The target is a cadmium, zinc and cobalt-transporting ATPase from Campylobacter, possibly a single domain of it: MCKKFTLKNLECANCASKMEEQISKINGVQSVSINFITTKMKLNYDENMEDEILNRCQSIISKIEPNTIMEIL

The starting binder is an antibody Fv, with each chain numbered sequentially: VH: QVQLQETGGGLVQPGGSMKISCVTSGFTDNIDWPSWVRQSPGKGLEWVAEIQSKPYGYTTYYAPSVKGRFTVSRDDSQNMVYLQMNNLRAEDTGIYYCAQVNVILRSMRYWGQGTTVTVSS VL: DIVLTQTPLTLPVSPGQRATISCRASQSVLKGSTTYLNWYQQKPGQPPKLLVHANNRRFSGVPARFSGSGSGTDFTLTIHPVEPEDFATYYCQQTVKNPYTFGGGTKLEIK

Modelled complex:
Amino acid sequence: MCKKFTLKNLECANCASKMEEQISKINGVQSVSINFITTKMKLNYDENMEDEILNRCQSIISKIEPNTIMEIL
Amino acid sequence: QVQLQETGGGLVQPGGSMKISCVTSGFTDNIDWPSWVRQSPGKGLEWVAEIQSKPYGYTTYYAPSVKGRFTVSRDDSQNMVYLQMNNLRAEDTGIYYCAQVNVILRSMRYWGQGTTVTVSS
Amino acid sequence: DIVLTQTPLTLPVSPGQRATISCRASQSVLKGSTTYLNWYQQKPGQPPKLLVHANNRRFSGVPARFSGSGSGTDFTLTIHPVEPEDFATYYCQQTVKNPYTFGGGTKLEIK
């Protein structure tokens, strides 16, 4: 499964790099790419684990940058 | 484990007020939020109100049937969500559920057991 | 408001058969690339339980015999094969816009 997201209020490039690194380690995530300039995230993942993976993604993002909101495109 | 439990239901007269509560556990405090859904034999399931989590600005939404009469609020320090119901009507009678709304897919993944509100003379 | 019309109101089936439940929306439930149509199961005395969200995505722990499908404004929940524990009431729900709304329900009954 491949889905794209907007990361609203993403304001820190180092935070984006930390988010990308931590999200890449989630069980069932095949690849992740966060573009700080466009504020887009591309996520490839196991669709059978979708609910857990997307929850973990938003949790990681919120821990690193509390005002950043993950919105599905 | 995500768990939700509603309390505070009971019998109330038309025009009266009642406050019901939902205690939550296992939520990620900064992501998903509870929503109130009611059920009656005549109307089935009806979404009532929600208050979004802190990252989403604590924004509130109400069904047209309750707007202006009901107020939703939350206390994150106690993992509580409240529904203040004023000017109650017979048609507000039902089982009130608290359910966890997934912020990404907007599905109600986990539900409490419900609390019954009866509006009758 | 988006009205969801479920048919049939009552669906008699035998265990082992296929059950097909329809949900028709008065407006599109698509936003971006996501279809905000969910399906719930409810047994007497219990809260609803999520089966399917985003049209065709089974929730965690839901058996593969449950599948959602559809597009535009016409959606179906299919149960195949029907098991004895599947006799319950099924509701569709849209969450594309507030107020979120539910269908009127379809009662799956033993034939």

The site spans a helical stretch of the target, from Glu50 to Lys63, and a neighbouring strand bearing Ile69, Met70 and Ile72. All structures and binding outcomes here are computer predictions, not measurements. Each trial is compared with the working design, the best one so far.

## Trial 1: Heavy-chain Pro55

With leucine in place of Pro55 in CDR-H2, the binder is predicted to grip about as tightly as before. Proline grazes the target's Pro66 and Ile69, whereas leucine rests against Asn67 and Ile69. The added contact brings no clear benefit, and proline stays.

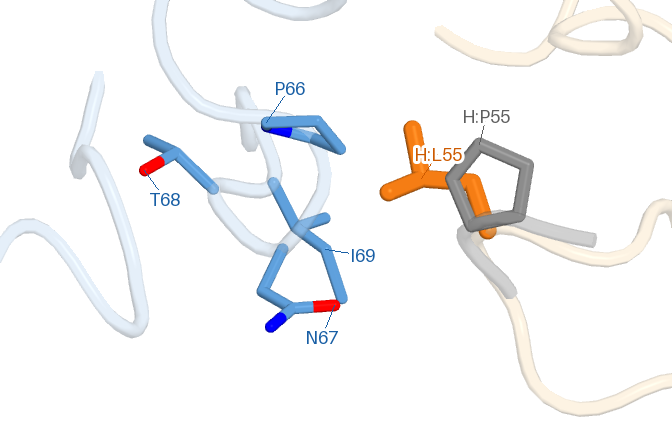
Leucine (orange) replaces heavy-chain Pro55 (gray) near the target's Pro66, Asn67 and Ile69 (blue). Dashes in these pictures mark polar contacts in a single prediction; a bond that most other predictions lack is treated as absent in the text.

## Trial 2: Heavy-chain Ile31

The variant with glutamine in place of Ile31 in CDR-H1 is expected to bind about as well. Packing against the target's Gln58 and Ser59 gives way to a hydrogen bond with Ser62, apparently an even trade. Isoleucine stays.

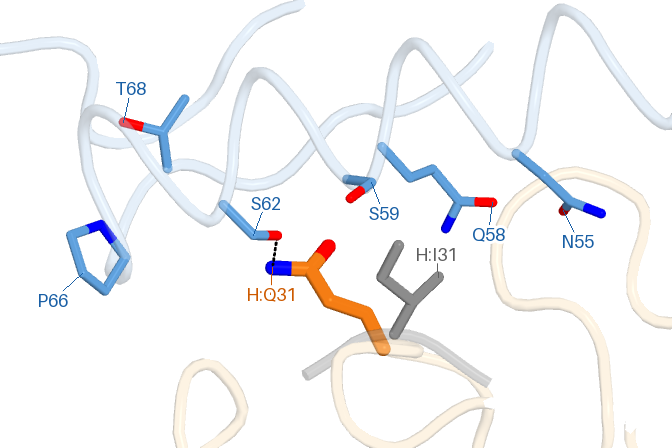
Glutamine replaces heavy-chain Ile31 near the target's Gln58, Ser59 and Ser62.

## Trial 3: Heavy-chain Ile104

Once tyrosine is put in place of Ile104 in CDR-H3, the modelled interaction is undermined. Isoleucine lies on a hydrophobic patch formed by the target's Leu54, Met70 and Ile72. The variant cannot be placed reliably, but a large ring with a polar tip may fit this patch poorly. Isoleucine stays.

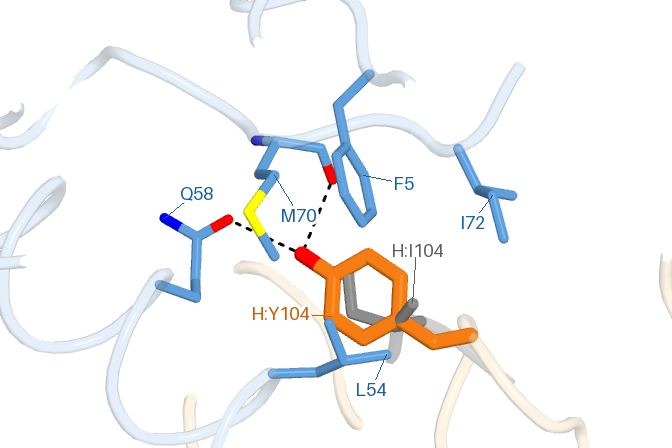
Tyrosine replaces heavy-chain Ile104 near the target's Leu54, Met70 and Ile72.

## Trial 4: Light-chain Ser33

Methionine in place of Ser33 in CDR-L1 loosens the predicted grip. Serine hydrogen-bonds to the backbone of the target's Leu73. Methionine has no hydroxyl to offer, a plausible cause, although the variant's pose is uncertain. Serine stays.

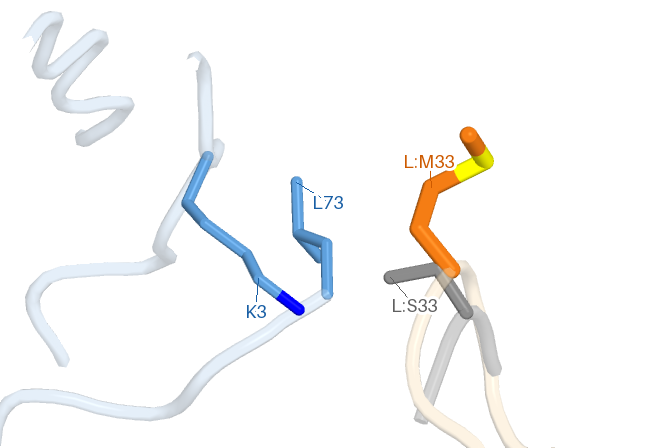
Methionine replaces light-chain Ser33 near the target's Lys3 and Leu73.

## Trial 5: Light-chain Arg57

The variant with alanine in place of Arg57 in CDR-L2 is predicted to bind better. Arginine contacts the target's Met1 and forms a salt bridge with Glu50, which alanine only brushes. Meanwhile, heavy-chain Asn102 gains a hydrogen bond to the target's Asp51. Exposed salt bridges often contribute little, and removing the long side chain may let the interface settle. Alanine enters the working design.

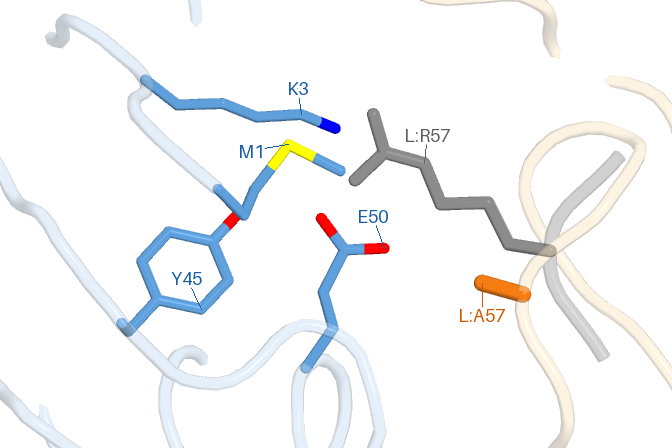
Alanine replaces light-chain Arg57 near the target's Met1 and Glu50.

## Trial 6: Heavy-chain Leu105

With asparagine in place of Leu105 in CDR-H3, the computed interaction is severely weakened. Leucine presses against the target's Asp51 and Leu54, while the variant has no dependable pose. A polar amide is probably a poor cover for the target's leucine. The edit is dropped.

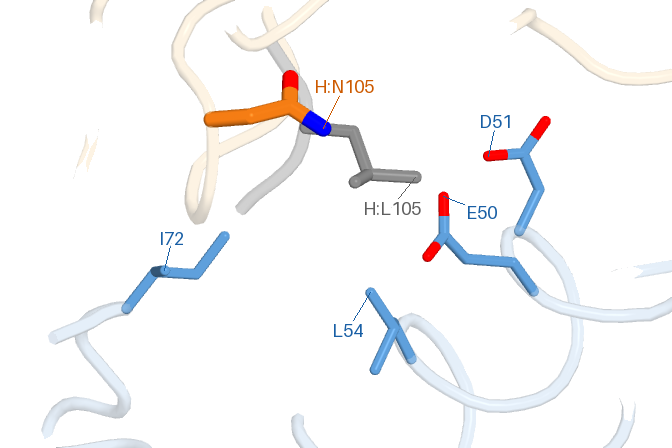
Asparagine replaces heavy-chain Leu105 near the target's Asp51 and Leu54.

## Trial 7: Heavy-chain Asn102

Given histidine in place of Asn102 in CDR-H3, the binder is expected to grip far more tightly. Asparagine hydrogen-bonds to the target's Asp51. Histidine bonds to that residue's backbone and also packs against Asp51, Leu54 and Asn55, so its compact polar ring seems to do two jobs.

Elsewhere, heavy-chain Asp29 gains a salt bridge with the target's Lys63, and light-chain Ser33 adds a backbone-to-backbone hydrogen bond with the target's Leu73. Histidine is carried forward.

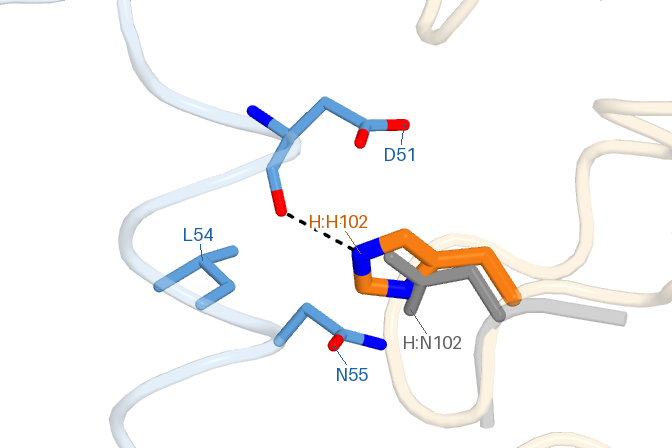
Histidine replaces heavy-chain Asn102 near the target's Asp51, Leu54 and Asn55.

## Trial 8: Heavy-chain Ile31

The variant with valine in place of Ile31 binds better in the prediction. Isoleucine now touches the target's Asn55, Gln58 and Ser59; valine, one carbon smaller, keeps only the latter two. The contacts alone do not explain the gain. Valine joins the working design.

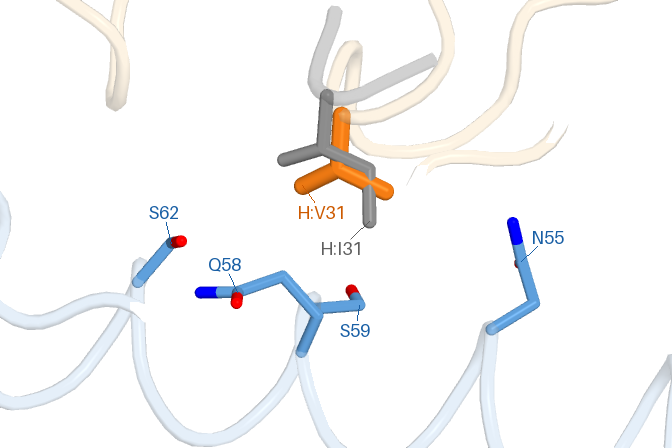
Valine replaces heavy-chain Ile31 near the target's Asn55, Gln58 and Ser59.

## Trial 9: Heavy-chain Ile104

Leucine in place of Ile104 weakens the predicted interaction. It keeps the target's Met70 and Ile72 but exchanges Leu54 for Glu71. Heavy-chain Asp29 also loses its salt bridge, and heavy-chain Tyr56 its hydrogen bond to the target's Gln58. Since the two side chains are isomers, the difference probably lies in shape. Isoleucine stays.

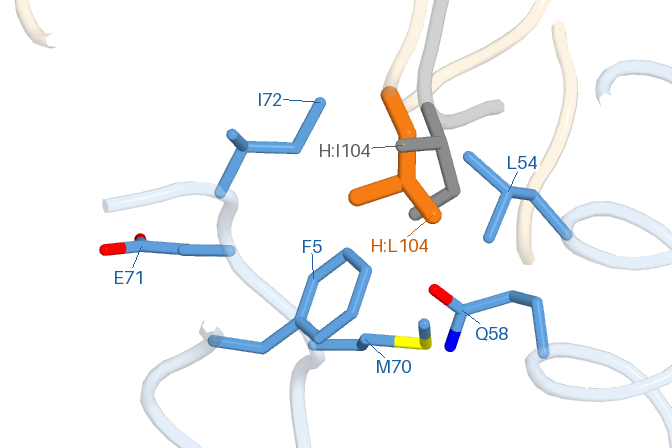
Leucine replaces heavy-chain Ile104 near the target's Leu54, Met70, Glu71 and Ile72.

## Trial 10: Heavy-chain Tyr56

With phenylalanine in place of Tyr56 in CDR-H2, the modelled grip is about the same. The ring still lies against the target's Ile69, while the hydrogen bond to Gln58 disappears with the hydroxyl. That bond seems dispensable. Tyrosine stays.

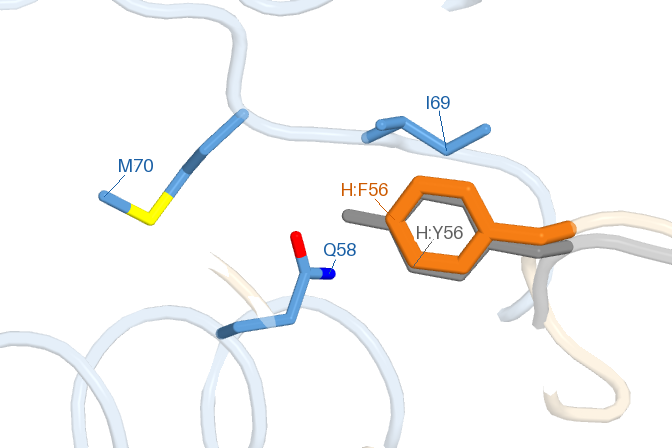
Phenylalanine replaces heavy-chain Tyr56 near the target's Gln58 and Ile69.

## Trial 11: Heavy-chain His102

The variant with tryptophan in place of His102 is predicted to bind far worse. It still packs against the target's Asp51, Leu54 and Asn55 but lacks the hydrogen bond to the Asp51 backbone. Heavy-chain Asp29 also leaves the target's Ser59 and Lys63 for Gln58, suggesting that the larger ring shifts the binder. Histidine stays.

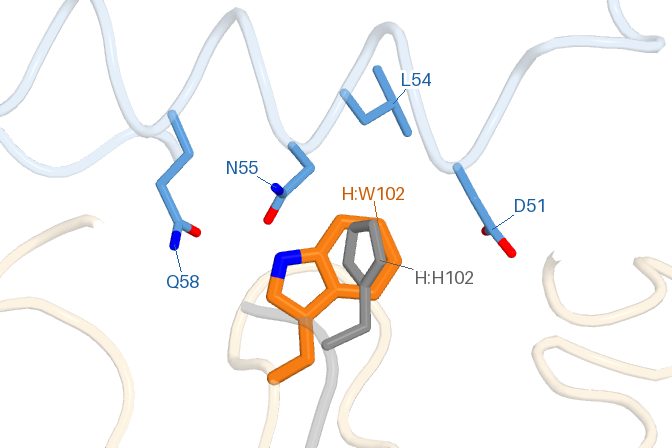
Tryptophan replaces heavy-chain His102 near the target's Asp51, Leu54 and Asn55.

## Trial 12: Heavy-chain Val103

Once leucine stands in place of Val103 in CDR-H3, the computed interaction is badly undermined. Both residues contact the target's Gln58, but heavy-chain Asp29, Tyr56 and His102 lose contacts with the target's Ser59, Gln58 and Asn55, respectively. The longer side chain may prop the surfaces apart. The edit is dropped.

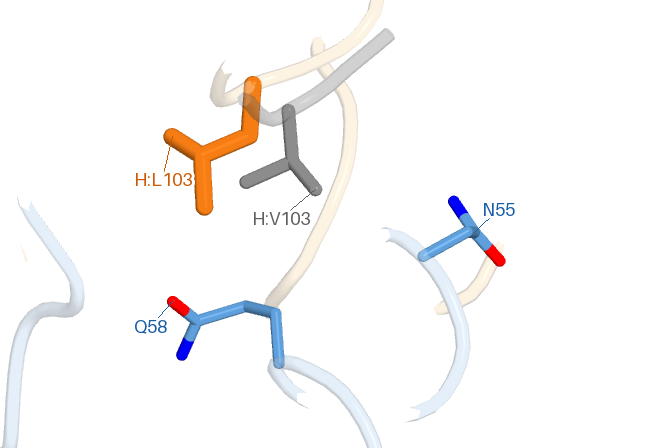
Leucine replaces heavy-chain Val103 near the target's Asn55 and Gln58.

## Trial 13: Heavy-chain Asp32

Phenylalanine in place of Asp32 in CDR-H1 makes the expected grip much looser. Aspartate hydrogen-bonds to the target's Asn55, which a phenyl ring cannot do. That loss or the added bulk could be responsible, though the variant's placement is unreliable. Aspartate stays.

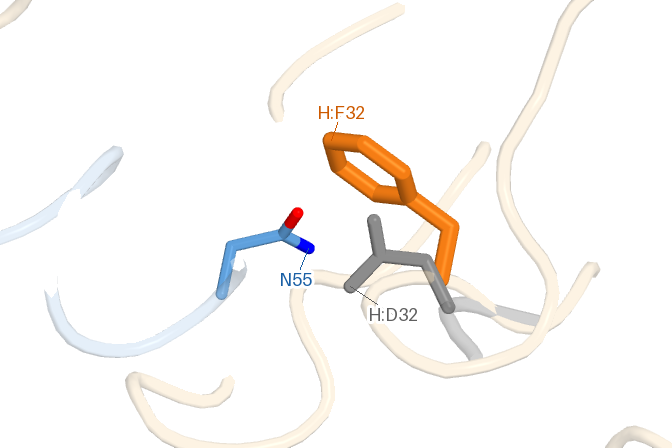
Phenylalanine replaces heavy-chain Asp32 near the target's Asn55, with the variant laid onto the earlier design's pose.

## Trial 14: Heavy-chain Asp32 and Arg109

The variant with asparagine in place of Asp32 and lysine in place of Arg109 in CDR-H3 is predicted to bind far worse. Lysine preserves the salt bridge with the target's Asp51, but asparagine loses the bond to Asn55 and finds no lasting partner. The heavy-chain Asp29 salt bridge also goes. Suspicion falls on position 32, although the edits are not tested separately. Neither is kept.

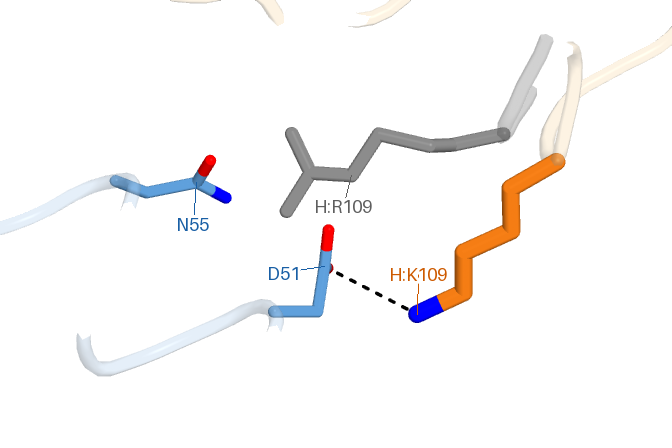
Lysine replaces heavy-chain Arg109 near the target's Asp51 and Asn55.

## Trial 15: Heavy-chain Ser107

With tyrosine in place of Ser107 in CDR-H3, the modelled interaction is roughly preserved. Serine hardly reaches the target's Asp51, whereas tyrosine packs against it and forms a hydrogen bond. However, heavy-chain Asp29 loses the target's Lys63, and heavy-chain His102 loses the target's Leu54. Gains and losses appear to cancel, and serine stays.

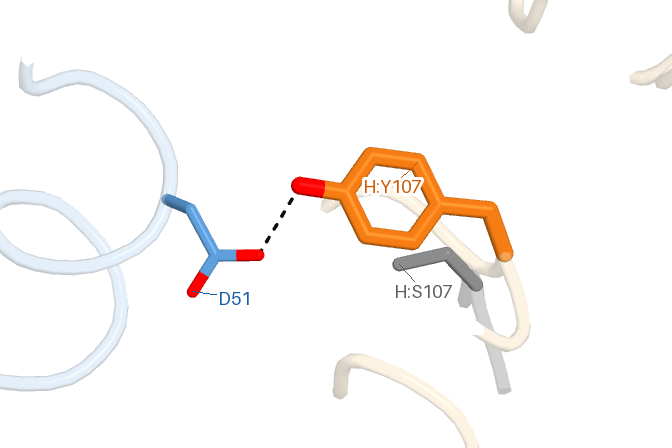
Tyrosine replaces heavy-chain Ser107 near the target's Asp51.

## Trial 16: Heavy-chain Val103 and light-chain Asn98

With proline in place of heavy-chain Val103 and tyrosine in place of light-chain Asn98 in CDR-L3, the binder is predicted to grip more tightly. Proline gives up valine's packing on the target's Gln58 and only skims Asn55. Neither residue at light-chain 98 contacts the target consistently.

Heavy-chain His102 gains a hydrogen bond to the backbone of the target's Asn55, while heavy-chain Ile104 loses the target's Leu54. Proline may stiffen the loop usefully, but neither edit can be credited alone. Both are kept.

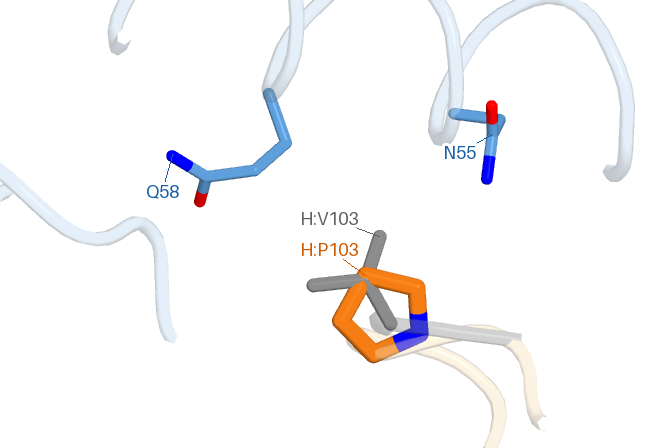
Proline replaces heavy-chain Val103 near the target's Asn55 and Gln58.

## The resulting design

The best design carries heavy-chain Val31, His102 and Pro103 with light-chain Ala57 and Tyr98. Its interface is modelled with confidence, and it is predicted to bind far better than the starting antibody.

Its sequence is: VH: QVQLQETGGGLVQPGGSMKISCVTSGFTDNVDWPSWVRQSPGKGLEWVAEIQSKPYGYTTYYAPSVKGRFTVSRDDSQNMVYLQMNNLRAEDTGIYYCAQVHPILRSMRYWGQGTTVTVSS VL: DIVLTQTPLTLPVSPGQRATISCRASQSVLKGSTTYLNWYQQKPGQPPKLLVHANNARFSGVPARFSGSGSGTDFTLTIHPVEPEDFATYYCQQTVKYPYTFGGGTKLEIK

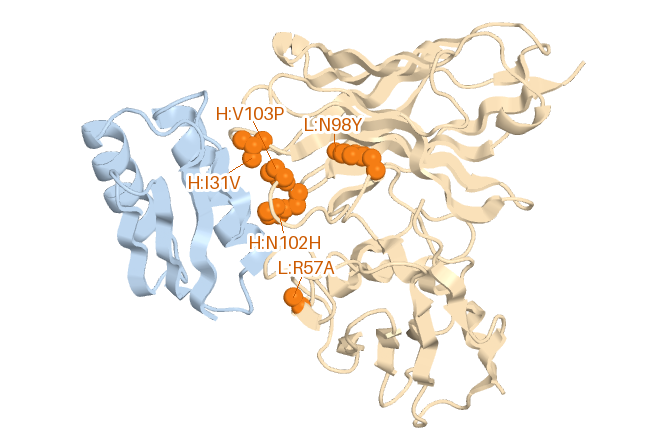
The final complex shows the target in pale blue, the binder in pale orange and the side chains that differ from the start as orange spheres.

## What the target wants

The predictions favor an interface centred on CDR-H3. Heavy-chain 102 needs a compact ring that both packs and hydrogen-bonds to the helix backbone at the target's Asp51 and Asn55. Heavy-chain Ile104 and Leu105 supply aliphatic cover for the target's Leu54, Met70 and Ile72.

Around this core, the favored design keeps heavy-chain Asp32 against the target's Asn55 and light-chain Ser33 against the target's Leu73 backbone. Heavy-chain Asp29 and Arg109 complement the target's Lys63 and Asp51, though neither is tested alone. Small side chains suit heavy-chain 31 and light-chain 57, and proline at heavy-chain 103 is favored in company with light-chain Tyr98.

The predictions argue against extra bulk at heavy-chain 32, 103 and 104 or light-chain 33, an oversized ring at heavy-chain 102, and a polar amide at heavy-chain 105. At heavy-chain 104, even leucine is a poorer substitute for isoleucine. Added contacts at heavy-chain 55 and 107 bring no clear predicted gain.